The target is bacterial holo-[acyl-carrier-protein] synthase, which attaches a phosphopantetheine arm to acyl carrier protein. The site is a mostly helical surface mixing hydrophobic and charged side chains, and the binder is a nanobody.

Target sequence: MSSNKIIGIGVDIESIQRFRDKPFAGNENFYKRIFTPLEIEYCLSKNDPYPNFTARFCAKEAIKKAIPQDLFIGWKDAEIRNDKTGKPFVHFLTSHKKNHPTFKDYVVHISLSHDKTQAIAFVVVQKD

Starting nanobody: EVQLVESGGGLVQAGGSLRLSCVASGITISSRVLAWYRQPPGNERDWVATIYKTDTFYADSVKGRFTVSRDNAKNTLYLQMNSLEPEDTATYYCWDPKSKIWGQGTLVTVSS

Co-folded model of the target and the binder:
């Protein structure tokens, strides 16, 4: 039995108003730089998409803080998805596996929350 | 009650074209996020395209060959598929993420 090492922890908190002040309509290129098409689809399906956009931005920032500094990761390299129960998880896009081979060795845990004004993400990275 | 009904699938030779339709009822499609997914035989359902107002998004594998559009008067979503390849063989589904409703699917078979 191998021991699981926690190699990093990350947290990020953001004001939802930051994204409300730059709404998707009229700022599509900004959103397309940060979020994948599937993330945009998910968030825009909500009556109020901005808590979900903010939480996903927080998740991406928290992941960057939690992974080793010598691993470069862009915002769209980590796609936040939801499982059947609605629980969020991270899917790393295969187009970056060749440039980031160590991601297959990591288990990334995330937890997201928001209230009316702020969103927060917490990330733990384990080496498997 | 939200209902999505796909049609237009069939057998086509590689290099050919098809247009799929998805007729919606119980919703108005004009400002709604709607998507096409496909499920190749024996595989998971894969995202194909999404439309929101005038913005369209495509999977890399179909970019430049497929076009998603809609006709608000007919409350119908379309997927124009050009330059079809055998790898495009799948059951194609219309998806409404807000109501979490799938259509029944329409089979597209691309022969070499």
């Amino acid at each position: 039995m191998s021991s699981n090492k926690i190699i990093g922890i990350g947290v990020d908190i953001e004001s939802i108003q930051r994204f409300r002040d730059k709404p998707f309509a009229g700022n599509e290129n900004f959103y397309k730089r940060i979020f994948t098409p599937l993330e945009i689809e998910y968030c825009l399906s909500k009556n109020d998409p901005y808590p979900n956009f903010t939480a996903r931005f927080c998740a991406k920032e928290a992941i960057k803080k939690a992974i080793p500094q010598d691993l470069f990761i862009g915002w769209k390299d980590a796609e936040i998805r939801n499982d059947k129960t609605g629980k969020p998880f991270v899917h790393f896009l295969t187009s970056h596996k060749k440039n980031h081979p160590t991601f297959k060795d990591y288990v990334v845990h995330i937890s997201l929350s928001h209230d009316k004004t702020q969103a927060i993400a917490f990330v733990v990275v384990q080496k498997d | 009650e939200v209902q999505l009904v796909e049609s237009g699938g069939g057998l086509v030779q590689a290099g050919g074209s098809l247009r799929l339709s998805c007729v919606a009822s119980g919703i108005t499609i004009s400002s709604r996020v709607l998507a096409w997914y496909r499920q190749p035989p024996g595989n998971e359902r894969d995202w194909v395209a999404t439309i929101y107002k005038t913005d369209t998004f495509y999977a890399d594998s179909v970019k430049g060959r497929f076009t998603v559009s809609r006709d608000n008067a007919k409350n119908t979503l379309y997927l124009q598929m050009n330059s079809l390849e055998p790898e495009d063989t799948a059951t194609y589904y219309c998806w409404d993420p807000k109501s979490k409703i799938w259509g029944q699917g329409t089979l597209v078979t691309v022969s070499s």

Numbering is sequential along each chain, not an antibody scheme. All structures and binding effects here come from calculation, not experiment. Each variant makes swaps in the template, the best nanobody so far, and is compared with it.

## Variant 1

What do Y52W and K100Q do? Y52, in CDR2, rests against target F24 and L44, while K100, in CDR3, has no steady partner.

Result: Predicted affinity is far lower, with no reliable pose, so the starting design remains the template. The contacts do not explain the drop.

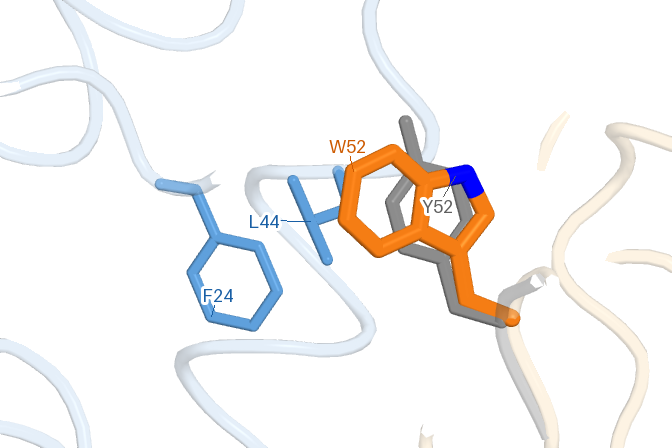
Y52W near target F24 and L44, with the old side chain gray, the new one orange and target residues blue. Dashes in these pictures mark polar contacts in a single prediction; only those that persist from model to model count as bonds in the text.

## Variant 2

How does S31D fare with K98Q? S31, in CDR1, makes no lasting contact, and K98, in CDR3, hydrogen-bonds to target N47.

Result: The variant ranks far worse and cannot be placed confidently. Both swaps make the binder more negative, which may be unfavorable near target E41, but their effects cannot be separated.

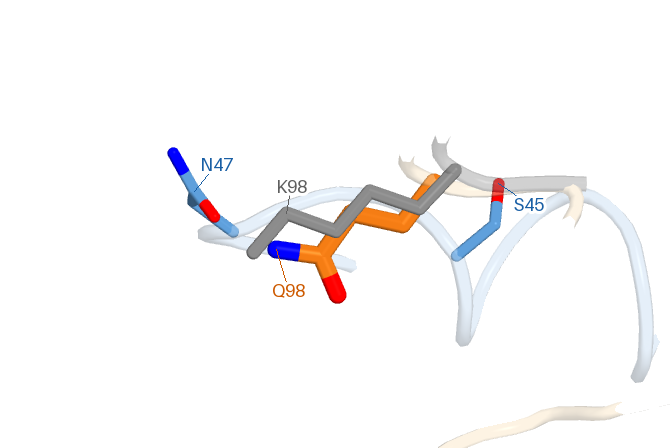
K98Q with target S45 and N47.

## Variant 3

What follows from T50Y, Y52V and W95K? T50 (CDR2) and W95 (CDR3) both hydrogen-bond to target E41, and Y52 meets target F24 and L44.

Result: This is a much poorer predicted binder, with no settled pose. Tyrosine may crowd E41, while the other swaps remove aromatic surface.

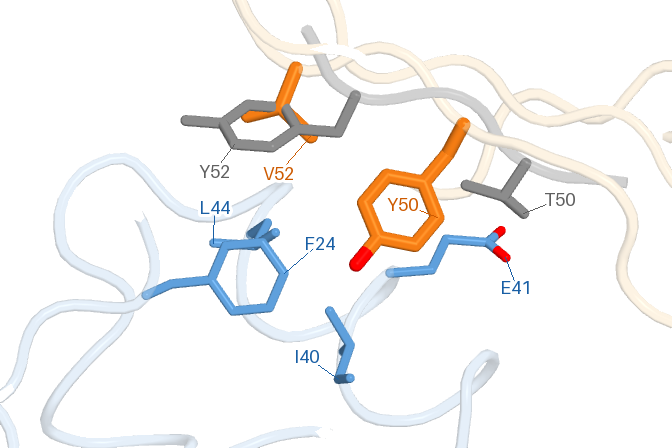
T50Y and Y52V near target F24, I40, E41 and L44.

## Variant 4

What about F57L with K100Q? F57, in CDR2, lies against target K32, P37 and I40, and K100 has no steady contact.

Result: Predicted affinity is higher, and both swaps enter the template. L57 only grazes target F24 and K32, while Q100 packs against target Y42. Binder Y37 gains packing and W47 a hydrogen bond with target E41, and W95 replaces W47 against target L38. The binder loses D55's salt bridge to K32 and K98's bond to N47. The interface seems to reseat, and neither swap alone can be credited.

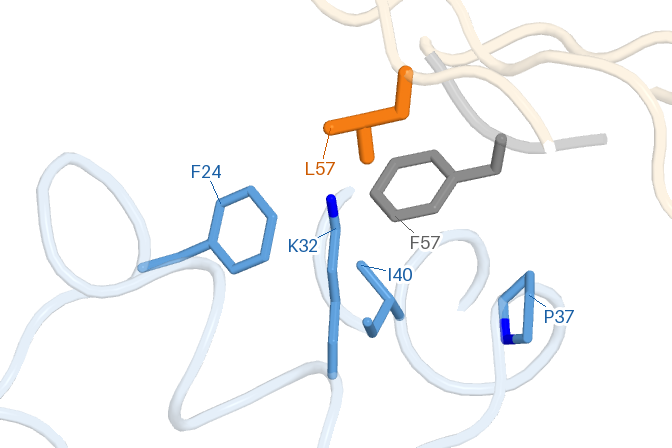
F57L with target F24, K32, P37 and I40.

## Variant 5

What does Y52W do alone? In this template, Y52 touches only target L44.

Result: The variant ranks about the same, so the template stays. The larger ring reaches target F24 as well as L44, without evident benefit. Variant 1's swaps are thus tolerated together here, suggesting that their effect depends on position 57.

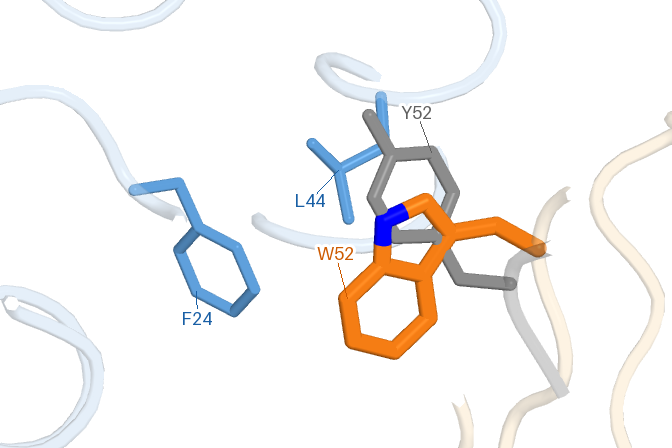
Y52W with target F24 and L44.

## Variant 6

How do T50F and Y52K compare? T50 packs against and hydrogen-bonds to target E41, and Y52 contacts target L44.

Result: Predicted affinity is much lower, and the pose is uncertain. Phenylalanine cannot donate the bond to E41, and lysine brings charge to a hydrophobic patch. Either could be responsible.

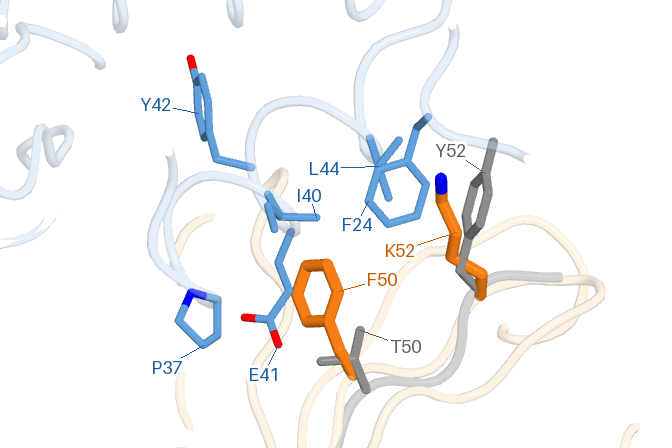
T50F and Y52K near target F24, E41 and L44.

## Variant 7

What does L57M change? L57 just brushes target F24 and K32.

Result: This is a better predicted binder and becomes the template. M57 packs against both residues, probably because its longer, flexible side chain reaches the phenyl ring and the lysine's hydrocarbon stem.

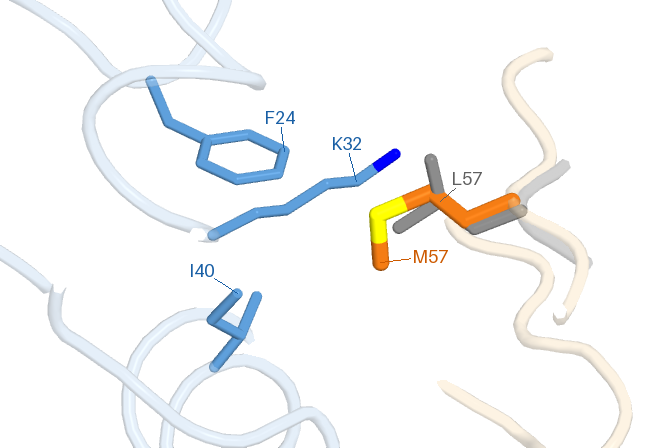
L57M with target F24, K32 and I40.

## Variant 8

What comes of V33T, W95L and P97D? V33, in CDR1, nestles against target E41, L44 and S45. In CDR3, W95 covers target L38, and P97 meets target E41 and S45.

Result: The variant ranks far worse and lacks a dependable pose. Aspartate may repel E41, though the other swaps also sacrifice hydrophobic surface.

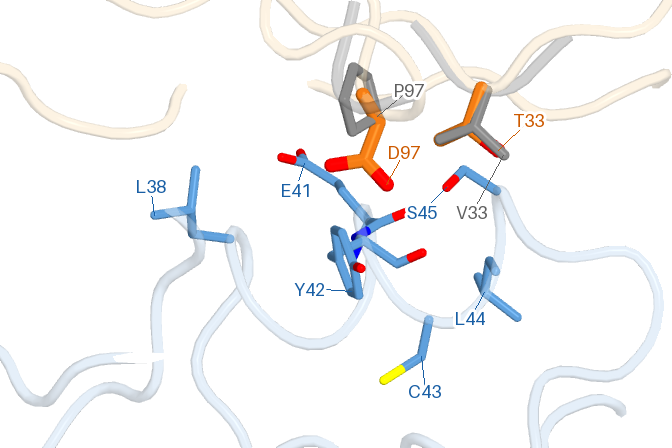
P97D and V33T near target E41, L44 and S45.

## Variant 9

What happens with A35I and Y52F? A35, in CDR1, lightly touches target E41, and Y52 now contacts target F24 and L44.

Result: Predicted affinity is far lower, with no clear docking position. Isoleucine may crowd E41, although the loss of tyrosine's hydroxyl could also matter.

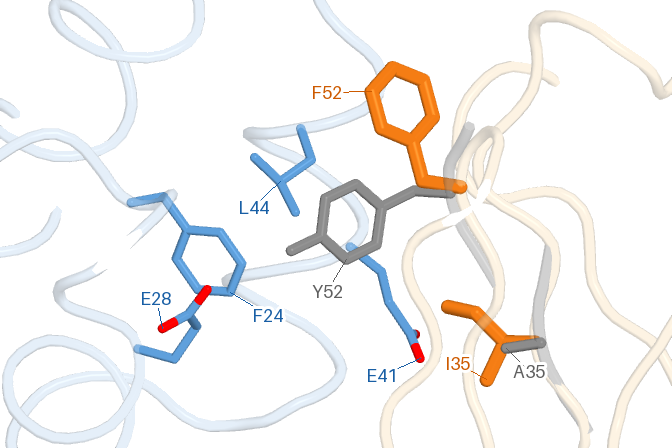
Y52F and A35I near target F24, E41 and L44.

## Variant 10

How does M57K fare? M57 sits against target F24 and K32.

Result: It makes a much poorer predicted binder, without a reliable pose. Lysine is also long and flexible, so the likely problem is its positive charge beside K32 and the nonpolar F24.

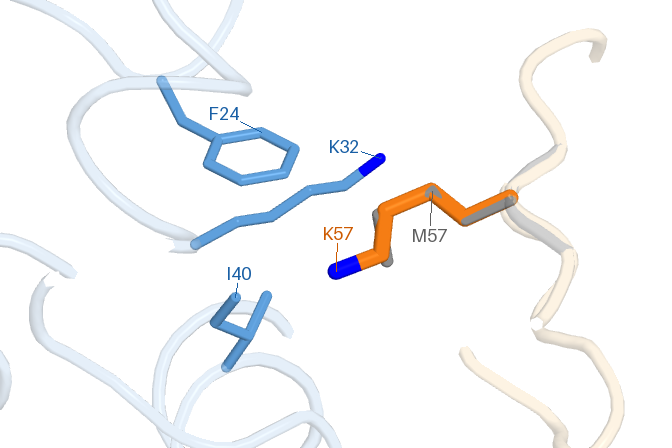
M57K near target F24, K32 and I40.

## Variant 11

What does P97R do? P97 rests on target E41 and S45.

Result: The variant ranks far worse, and its placement is unresolved. Arginine could in principle pair with E41, but it is bulky, and losing proline's rigid ring may loosen CDR3.

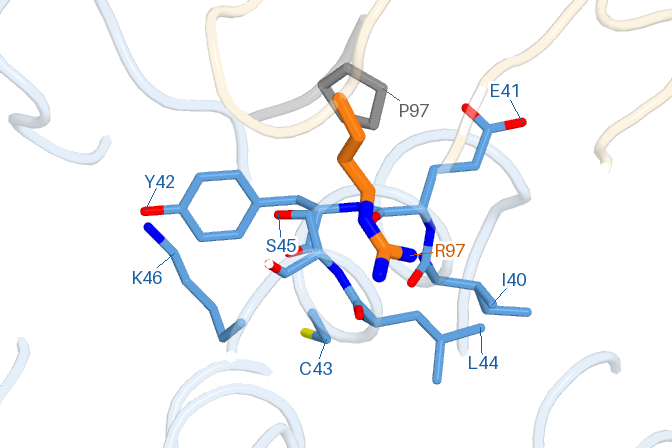
P97R near target E41, Y42 and S45.

## Variant 12

What about V33R with T50E? Both original residues pack against target E41. V33 also touches target L44 and S45, and T50 donates a hydrogen bond to E41.

Result: Predicted affinity is much lower, with no trustworthy pose. E50 would put one acid beside another, and arginine may not fit valine's space.

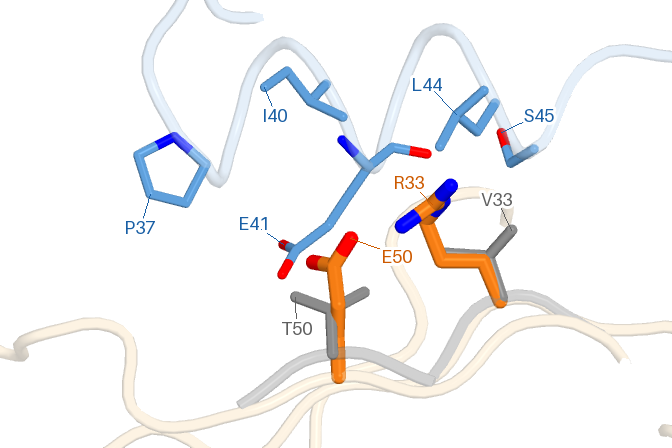
V33R and T50E near target E41, L44 and S45.

## Variant 13

How do T50S, M57S and P97Y combine? T50 bonds to target E41, M57 contacts target F24 and K32, and P97 touches target E41 and S45.

Result: A far poorer predicted binder emerges, its pose undetermined. S50 keeps a hydroxyl, but both serines offer less packing, and tyrosine may overfill position 97.

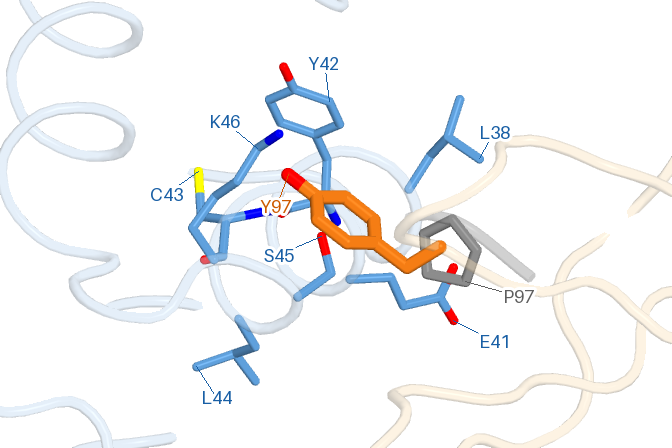
P97Y near target E41, Y42 and S45.

## Variant 14

What follows from T50I, P97F and Q100R? T50 and P97 both lean on target E41, while Q100 now only skims target Y42 and N82.

Result: The variant ranks much worse, and no convincing pose forms. Losing T50's hydroxyl and adding bulk near E41 are plausible causes, and R100's part is unknown.

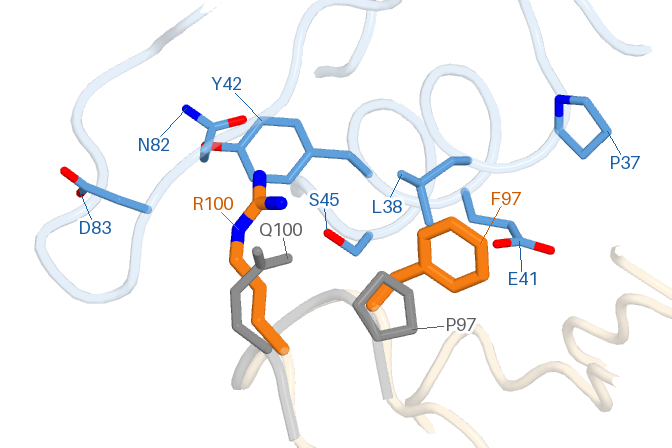
P97F and Q100R near target E41, Y42, S45 and N82.

## Variant 15

What does V33L do alone? V33 fits against target E41, L44 and S45.

Result: Predicted affinity is far lower, and the binder cannot be placed reliably. Leucine is also hydrophobic but longer and differently branched, which suggests a tight requirement for shape.

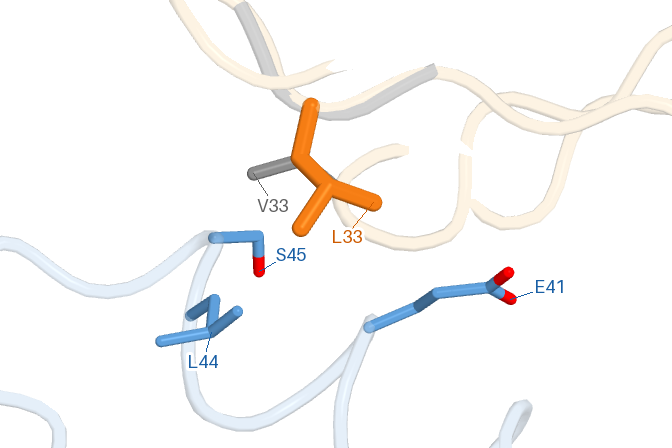
V33L near target E41, L44 and S45.

## Variant 16

How does Y52W fare with P97L? Y52 packs against target F24 and L44, and P97 against target E41 and S45.

Result: This is a much poorer predicted binder, with no settled pose. Because Y52W alone is neutral in an earlier template, losing the compact, rigid proline is the likelier cause.

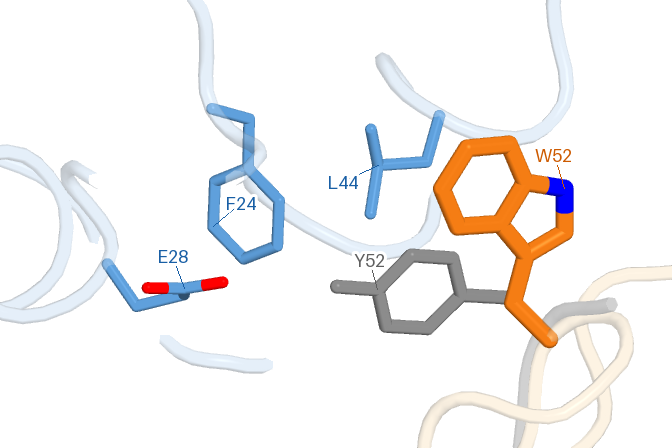
Y52W near target F24, E28 and L44.

## Variant 17

What do T50Q and Q100F do? T50 hydrogen-bonds to target E41, and Q100 lightly contacts target Y42 and N82.

Result: The variant ranks far worse, its pose in doubt. Glutamine can donate a hydrogen bond but may be too long here, and F100 could also contribute.

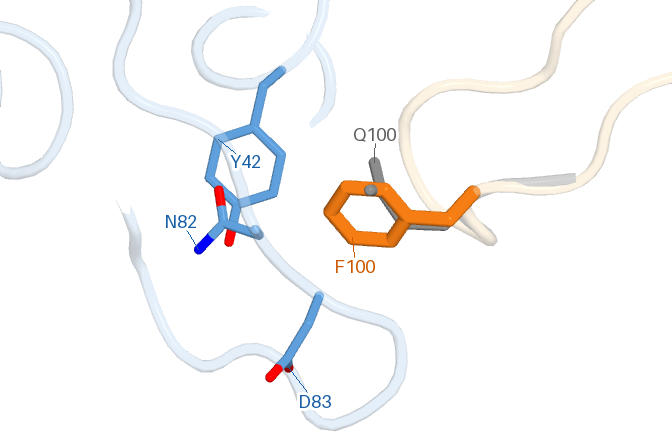
Q100F near target Y42, N82 and D83.

## Variant 18

What comes of Y52W, D55I and K98Q? Y52 contacts target F24 and L44, D55 in CDR2 has no steady partner, and K98 grazes target S45.

Result: Predicted affinity is higher, and all three swaps are kept. W52 and Q98 retain their predecessors' contacts, while I55 newly packs against target F24 and A25. Replacing an unpaired acid near target E28 with a hydrophobic side chain plausibly helps, though no variant isolates it.

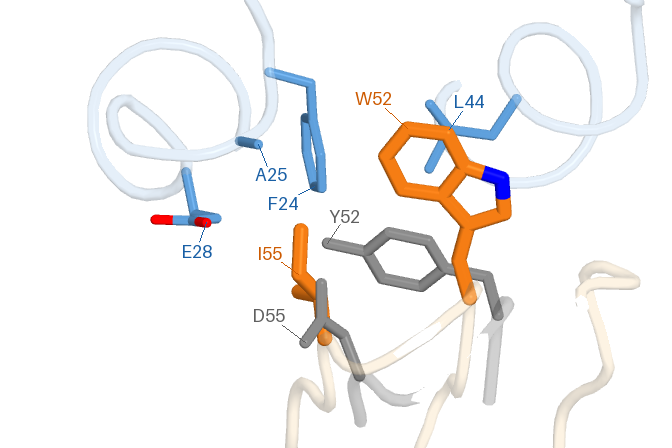
Y52W and D55I with target F24, A25, E28 and L44.

## The final design

Variant 18 is the best overall, differing from the start by Y52W, D55I, F57M, K98Q and K100Q. It is a far better predicted binder, with a confidently modelled interface.

Final nanobody: EVQLVESGGGLVQAGGSLRLSCVASGITISSRVLAWYRQPPGNERDWVATIWKTITMYADSVKGRFTVSRDNAKNTLYLQMNSLEPEDTATYYCWDPQSQIWGQGTLVTVSS

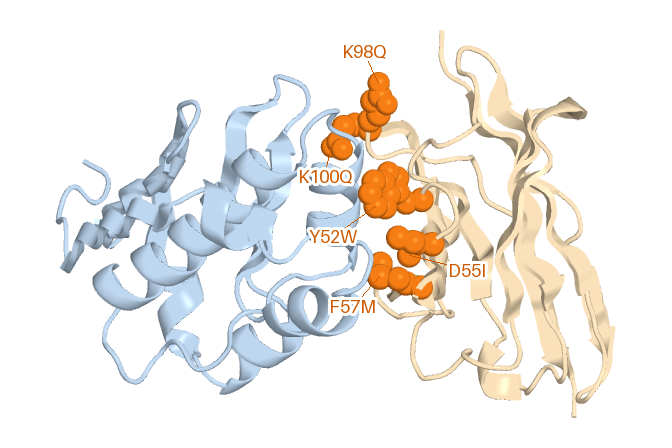
The final complex, with the target pale blue, the binder pale orange and side chains that differ from the start as orange spheres.

## What the target wants

The predictions favor hydrogen-bond donors around target E41, supplied by binder Y37, W47 and T50, with compact V33 and P97 packing alongside. Binder W47 and W95 cover target P37 and L38.

They also favor hydrophobic side chains around target F24: tyrosine or tryptophan at binder position 52, which also meets L44, methionine at 57 and probably isoleucine at 55. Glutamine is acceptable at 98 and 100 in this design.

The clearest things to avoid are positive charge at 57, leucine at 33 and arginine at 97. Acids or extra bulk near target E41 also look unfavorable, and every variant replacing T50 or P97 ranks far worse, although T50 is never changed alone.